# Interface edits in a minibinder against a putative regulator

Target, a putative regulator (possibly a single domain of it): MSDSSRHETSRPTAAAPVRSWHTTARQVHGGMGLPVPATFHYDPDDPWAVHIVFRLPPGRVVDWVFSRDLLRSGTRVLSGEGDVRLWPLRDGGREGRVHLRLGQAGAFALVDVDRAGLRSWLAETYEAVPEGTEAARIDWAAETAQLFARP

Starting binder: QLKIGNKRVVYALIKDGDDTILIRLEREDDDDDDTILLRVTVTIDGNTFNQPLLKVPFDEDEKEIEFTVKITYKGKKKTFTIKVKGNKFTVKV

In silico complex, binder last:
Amino acid sequence: MSDSSRHETSRPTAAAPVRSWHTTARQVHGGMGLPVPATFHYDPDDPWAVHIVFRLPPGRVVDWVFSRDLLRSGTRVLSGEGDVRLWPLRDGGREGRVHLRLGQAGAFALVDVDRAGLRSWLAETYEAVPEGTEAARIDWAAETAQLFARP
Amino acid sequence: QLKIGNKRVVYALIKDGDDTILIRLEREDDDDDDTILLRVTVTIDGNTFNQPLLKVPFDEDEKEIEFTVKITYKGKKKTFTIKVKGNKFTVKV
Repeated sequence: MSDSSRHETSRPTAAAPVRSWHTTARQVHGGMGLPVPATFHYDPDDPWAVHIVFRLPPGRVVDWVFSRDLLRSGTRVLSGEGDVRLWPLRDGGREGRVHLRLGQAGAFALVDVDRAGLRSWLAETYEAVPEGTEAARIDWAAETAQLFARP
Repeated sequence: QLKIGNKRVVYALIKDGDDTILIRLEREDDDDDDTILLRVTVTIDGNTFNQPLLKVPFDEDEKEIEFTVKITYKGKKKTFTIKVKGNKFTVKV
């Protein structure tokens, strides 16, 4: 059914579902791996980005934004320049971990997450938005107005 | 607090020689009407550079922001001059 006020590729439609993966990261601190609840979010309407939300004591929430493709590359090989670096490392178990260095050389956090879980979740995001199709999700003519809109 | 799914995010996708560059701007909430708080992400050929949150002056009547971002990529400094006005998103390298 066509609606003369609302039929097209632009943004009157409900947002596509955000996909989430909840996991427990480990943060290396003083030789100890401290558990840190972490949630990975992928929004198909923000198709190049993955948000990773860490919940740190005492009640602090930290959000990092990664390229989805960088995150996938980091499950296979050392990846990243600047303030984000990722690499896989075999743990004593079957699947191994992905290590993340977040920040600069003199002031960074080192965390790791389950590699198999991350790879499986990323695969779901690529099923939803295949690699190379990200740009088609953006209404390039209309995007900048939303930056200036009041909440 | 992080808002997922209701983001105010804009993109510019540009070429600089052989490099493909994605500039992602996300507006964060703040209490100051004279500024916009921005999360800026630069991706060059799949390599992501996160910036500290930027507080940029904003005149609501002009609906315009302009600022610079500097990164180091392959040992070279790159400076991006970013301007958003109305429905135009301009990036100068």

All structures and changes in binding described here come from computation, not experiment.

## The target's C-terminal helix and the surface around H51

Candidate 1 carries L13M, R27Y and F58M and is predicted to bind worse than the starting binder. R27 lies against target L147 and hydrogen-bonds to its backbone, while F58 rests on target F148. Neither replacement holds a contact, and the binder shifts. Weaker anchoring on this helix probably outweighs the packing M13 gains with target W48 and W140.

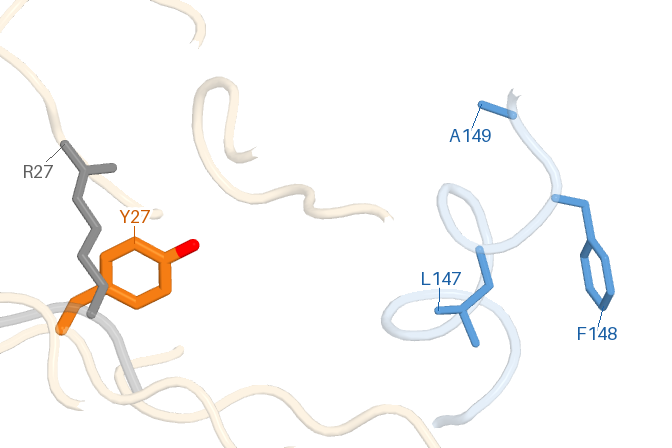
R27Y near target L147, F148 and A149, with the old side chain gray, the new one orange and target residues blue. Only one of the repeated predictions is pictured each time, with dashes for its possible hydrogen bonds; the text follows the consensus of the predictions, so the two can differ.

Candidate 2 combines L2M, L25A, I65R and K88R, which are computed to be unfavorable. Position 2 leaves target D63, and R65 lacks the isoleucine's contact with target F148. Binder K63 and V84 also lose helix contacts, suggesting that a charged residue at 65 disturbs this largely nonpolar patch.

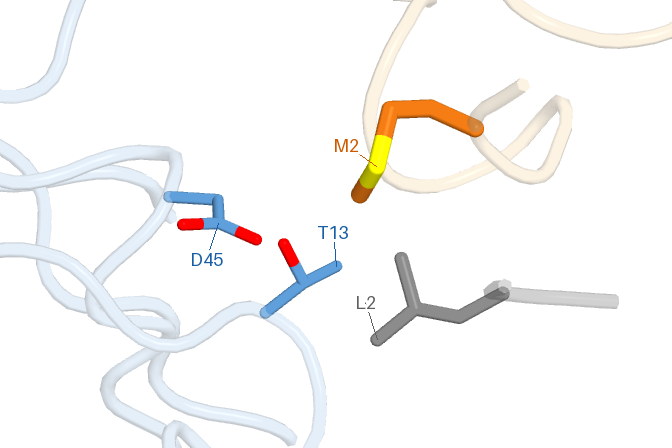
L2M with target T13 and D45, the old binder overlaid on the new pose.

With R24K, E60K and K63F, candidate 3 is predicted to destabilize the complex. K24 preserves the salt bridge to target D46 and the hydrogen bond to target H51, but loses the arginine's packing against target A49. Binder R39 also loses its salt bridge to target D63. Either loss may matter, and the starting binder remains the current lead.

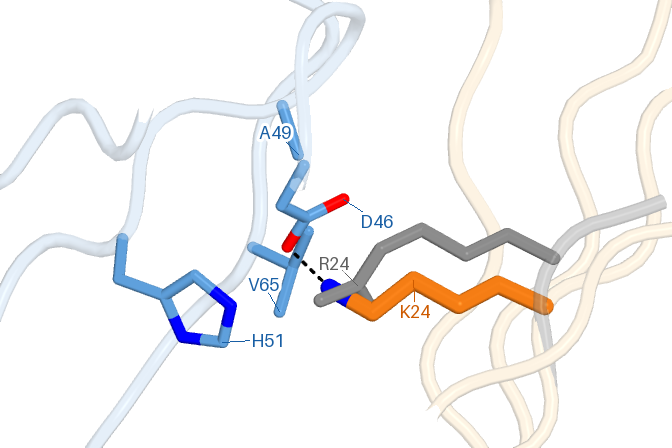
R24K among target D46, A49, H51 and V65.

## Around target W64, E143 and D46

Candidate 4 introduces N50Y, Q51N, K88E and F89K and is predicted to bind better. Y50 gives up the asparagine's hydrogen bonds but sets its ring against target W64 and D83. Where F89 only grazes target T144, K89 forms a salt bridge with target E143. Aromatic packing and charge pairing are both plausible contributors, though neither is tested alone. All four edits pass into the current lead.

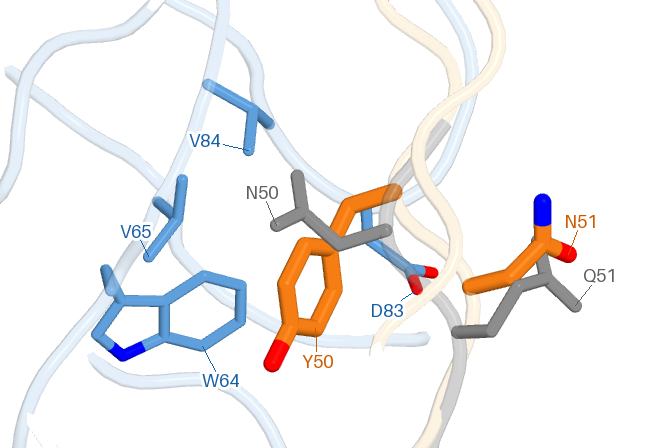
N50Y and Q51N beside target W64, V65, D83 and V84.

In candidate 5, K7L, T41V, K74N and K89H are computed to be strongly unfavorable. The binder cannot be placed reliably, so its new contacts are unknown. In the current lead, K7 lies against target D45 and D46 and K89 pairs with target E143, so removing positive charge near these acids may be responsible.

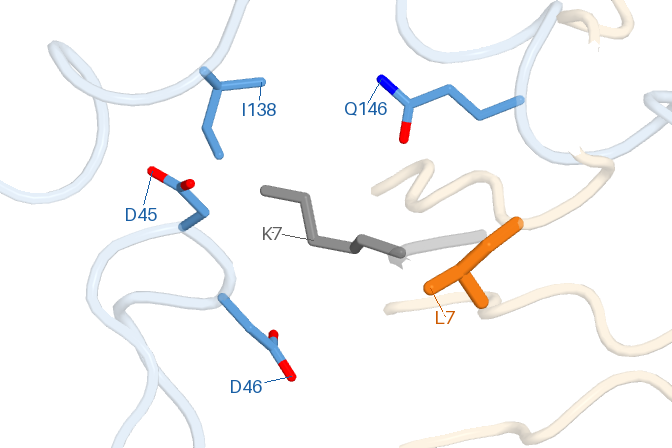
K7L with target D45, D46, I138 and Q146, the variant overlaid on the earlier design's pose.

Candidate 6, with V9A, R24H and E88T, is predicted to bind worse. The shorter H24 hydrogen-bonds to target D46 in place of the arginine's salt bridge and no longer reaches target A49. Binder E26 also approaches that aspartate, so an attraction appears to give way to a repulsion.

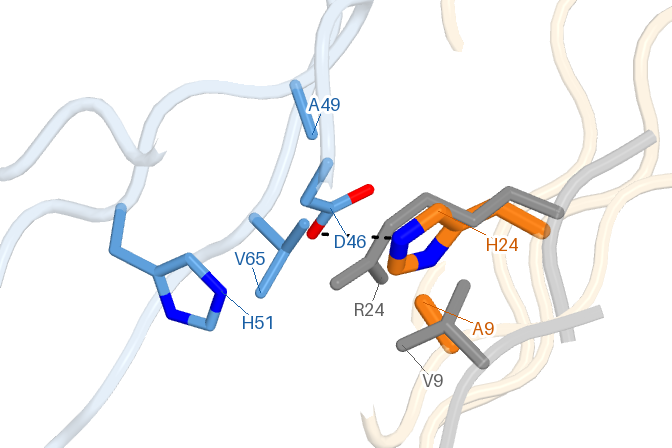
R24H and V9A near target D46, A49, H51 and V65.

## The target's C-terminal end and the W48 region

R8H, L22F and I65E together, in candidate 7, are predicted to destabilize the complex severely. No dependable binding arrangement emerges. The replaced residues contact target Q146 and P151, target W48, and target F148, respectively. A carboxylate beside that phenylalanine ring could be costly, but the cause is unresolved.

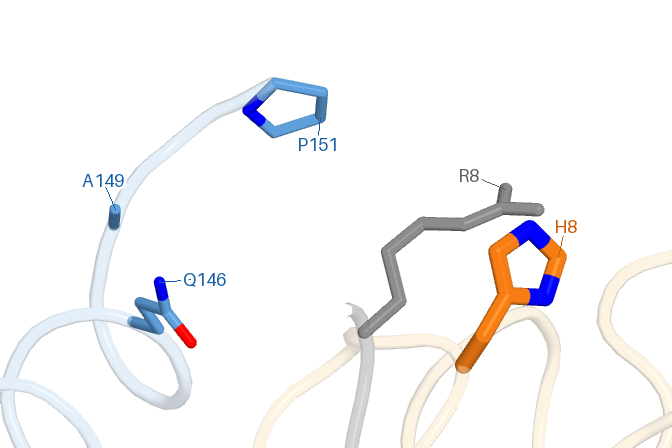
R8H with target Q146, A149 and P151.

Candidate 8 pairs R8H with I36Y, F49L and E64R and is computed to be unfavorable. H8 hydrogen-bonds to the backbone of target A149, and Y36 reaches target F148. However, the smaller L49 loses target G82, and binder V84 and G86 let go of target T144. These mixed changes do not point to a single cause.

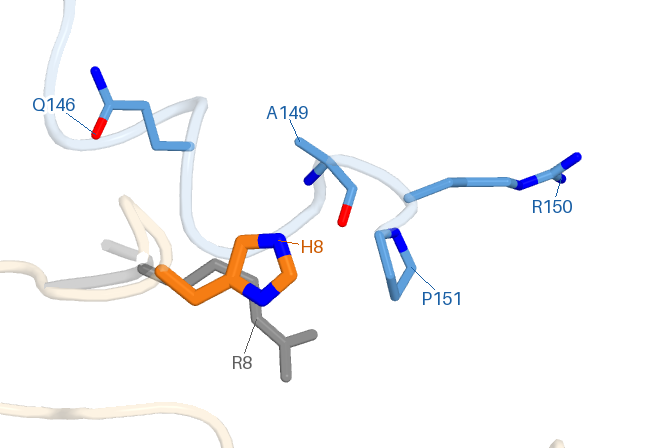
R8H beside target Q146, A149, R150 and P151.

Candidate 9 contains I4M, L22M, N87R and K89L and is predicted to bind worse. M22 still meets target W48, but M4 loses the isoleucine's contacts with target V18 and H41. R87 and L89 both engage target T144, apparently too little to offset that loss and the missing salt bridge to target E143.

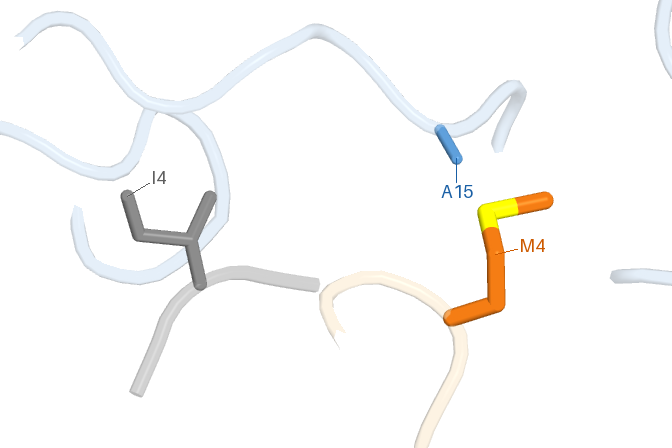
I4M near target A15, the old binder overlaid on the new pose.

## The target segments around F66 and D83

For candidate 10, the combination of L22P, N47Q, Y50R and V84G is computed to be unfavorable. Q47 drops a hydrogen bond to the backbone of target G80, R50 leaves target W64 and D83, and G84 lacks the side chain that rests on target T144 and F148. P22 stays against target W48, although proline, having no backbone NH, may weaken its own strand.

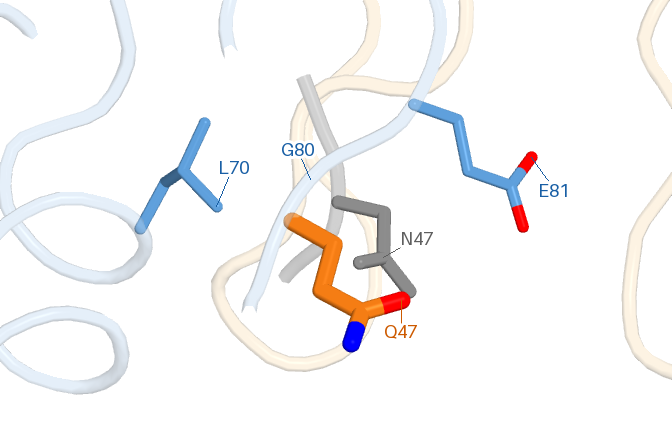
N47Q with target L70, G80 and E81.

Candidate 11 makes the edits R27W, T48H and Y50E and is predicted to destabilize the complex. W27 and H48 both contact more of the target, yet W27 loses the hydrogen bond to the backbone of target L147. E50 loses contact with target D83, possibly through charge repulsion. Broader packing does not seem to compensate.

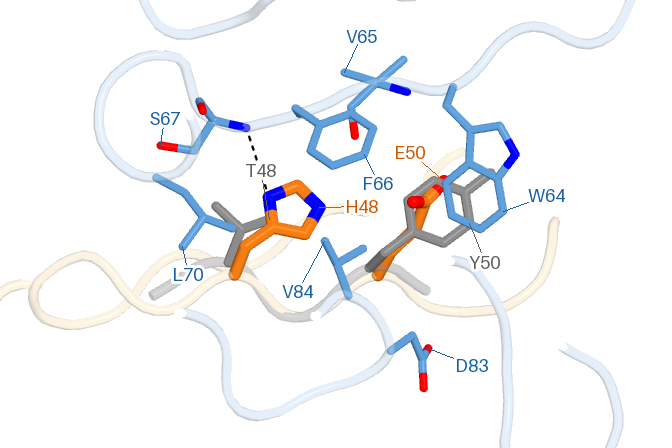
T48H and Y50E among target W64, V65, F66, S67, L70, D83 and V84.

Carrying L2V, L22I, T48I and K89Q, candidate 12 is predicted to bind worse. I48 has no hydroxyl to bond with the backbone of target S67, and it also leaves target F66. Neutral Q89 cannot keep the salt bridge to target E143. The loss of these polar links is a likely explanation.

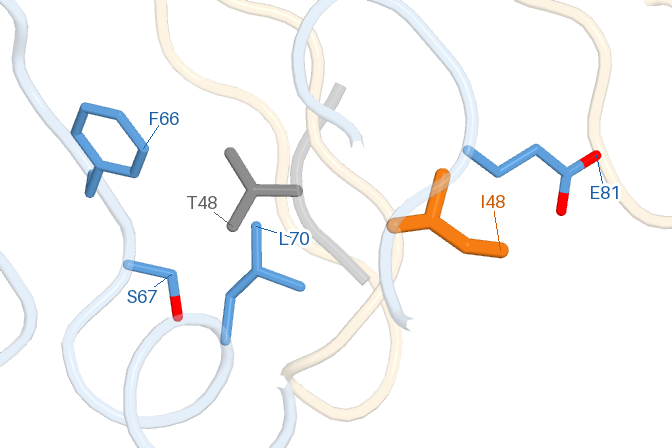
T48I beside target F66, S67, L70 and E81.

## Target E143 and T144 and the surrounding interface

Candidate 13 brings in Q1G, V9I and V10S, which are predicted to stabilize the complex. S10 replaces the valine's nonpolar contact with target E143 by a hydrogen bond, while staying against target L147. The larger I9 settles against target D46, and binder K89 gains a hydrogen bond to target T144. A hydroxyl plausibly suits the glutamate better, although its effect is not isolated. This candidate becomes the current lead.

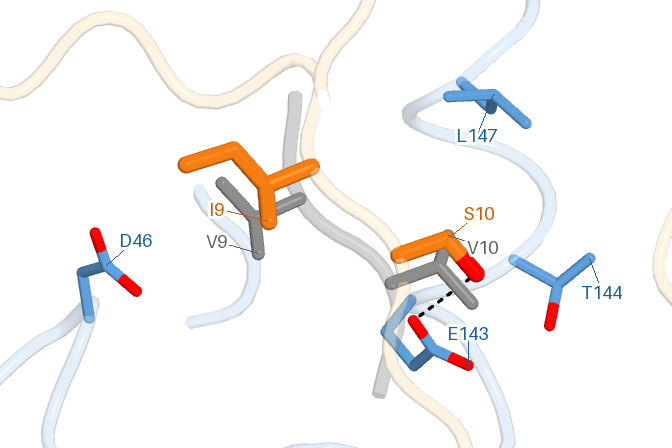
V10S and V9I with target D46, E143, T144 and L147.

Candidate 14, bearing N6D, R8D, Y50N and K89F, is computed to be unfavorable. D8 gains a salt bridge with target R150, but binder R27 also comes close to that positive charge. N50 keeps only part of the tyrosine's contacts, and F89 exchanges polar bonds to target E143 and T144 for packing on the threonine. Reversing these two edits from candidate 4 may account for the result.

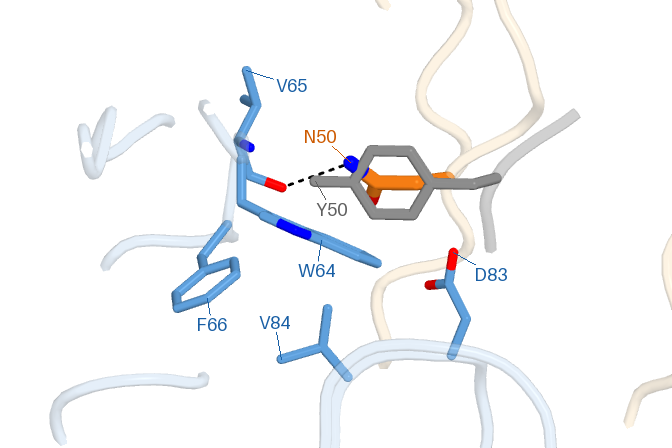
Y50N near target W64, V65, F66, D83 and V84.

With R27E, E88T and K89L, candidate 15 is predicted to bind far worse. E27 loses the arginine's hold on target L147, and L89 forms neither of the lysine's bonds to target E143 and T144. The binder moves, probably because two anchors on the same helix disappear together.

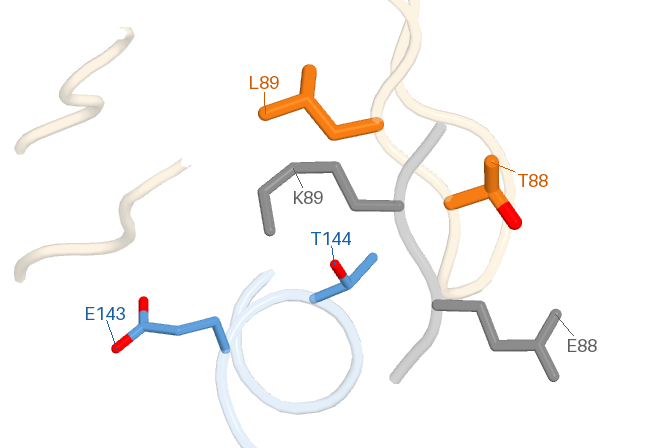
K89L and E88T beside target E143 and T144.

Candidate 16 combines E26Q, D33P, Y73H and N87D and is computed to be favorable. None of the new residues makes a firm target contact, and H73 largely loses the tyrosine's contact with target E81, so direct contacts do not explain the gain. Elsewhere, binder R24 regains target A49 and binder N47 rearranges its hydrogen bonds along target G80 and E81. The four edits join the current lead.

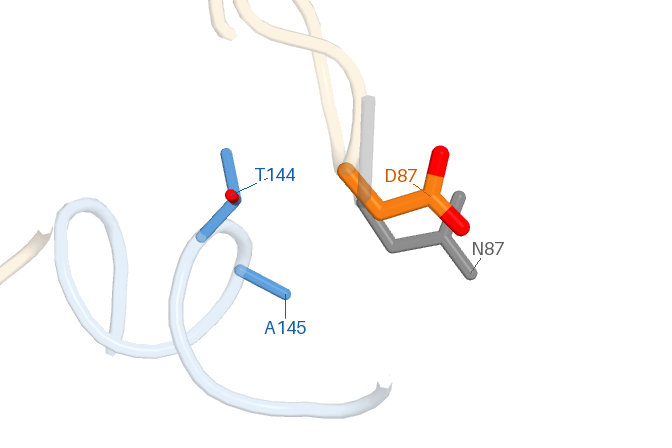
N87D near target T144 and A145.

In candidate 17, I9A, R27Y, F49E and I65L are predicted to destabilize the complex greatly. In the current lead, F49 nestles among target F66, S67, L70 and V84 and pairs its backbone with target E81 and D83. E49 loses that pairing and the valine contact, placing a charge in a mostly nonpolar site. Y27 also forfeits the hydrogen bond to target L147, and both changes probably contribute.

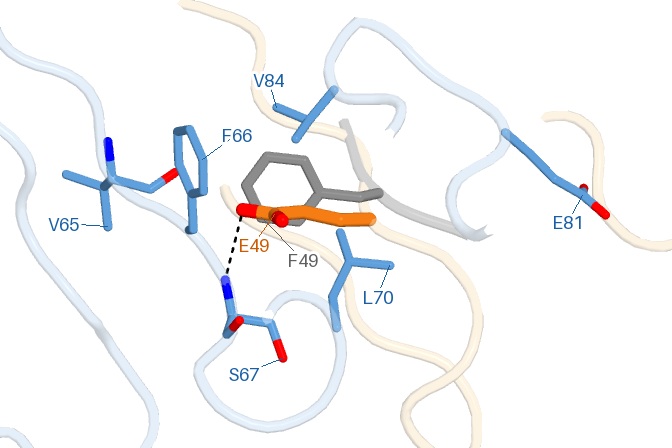
F49E among target V65, F66, S67, L70, E81 and V84.

## The interface as a whole

Candidate 16 is the best design overall and is predicted to bind far better than the starting binder, with a confidently modelled interface. It carries Q1G, V9I, V10S, E26Q, D33P, N50Y, Q51N, Y73H, N87D, K88E and F89K.

Final binder: GLKIGNKRISYALIKDGDDTILIRLQREDDDDPDTILLRVTVTIDGNTFYNPLLKVPFDEDEKEIEFTVKITHKGKKKTFTIKVKGDEKTVKV

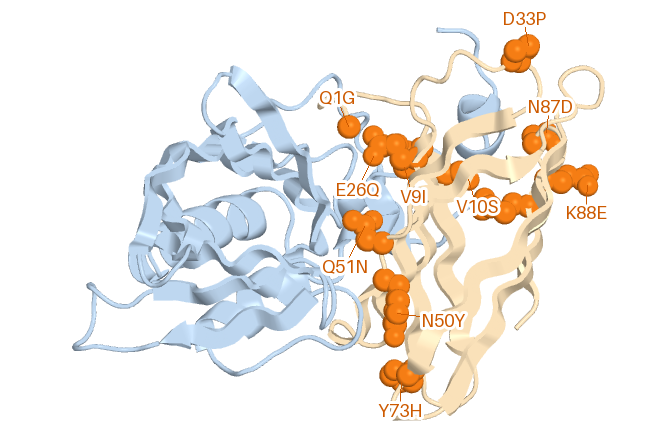
The final complex, with the target pale blue, the binder pale orange and side chains that differ from the start as orange spheres.

Because every candidate combines edits, preferences at single positions are inferences. Along the target's C-terminal helix, the predictions favor a binder with lysine at 89 and serine at 10 to meet target E143, arginine at 27 to bond with the backbone of target L147, and hydrophobic side chains at 36, 58, 65 and 84 around target F148. Near target D46 they favor arginine at 24 and isoleucine at 9, with lysine at 7 facing target D43. Binder Y11, which is never varied, covers target W48 together with binder L13 and L22.

At the target's G80 to V84 segment, the favored binder offers backbone hydrogen bonds from positions 47, 49 and 51, with aromatic rings at 49 and 50. The predictions disfavor designs that replace binder R24, R27 or K89, put charge at binder positions 49, 50 or 65, or give up an established polar bond for extra bulk.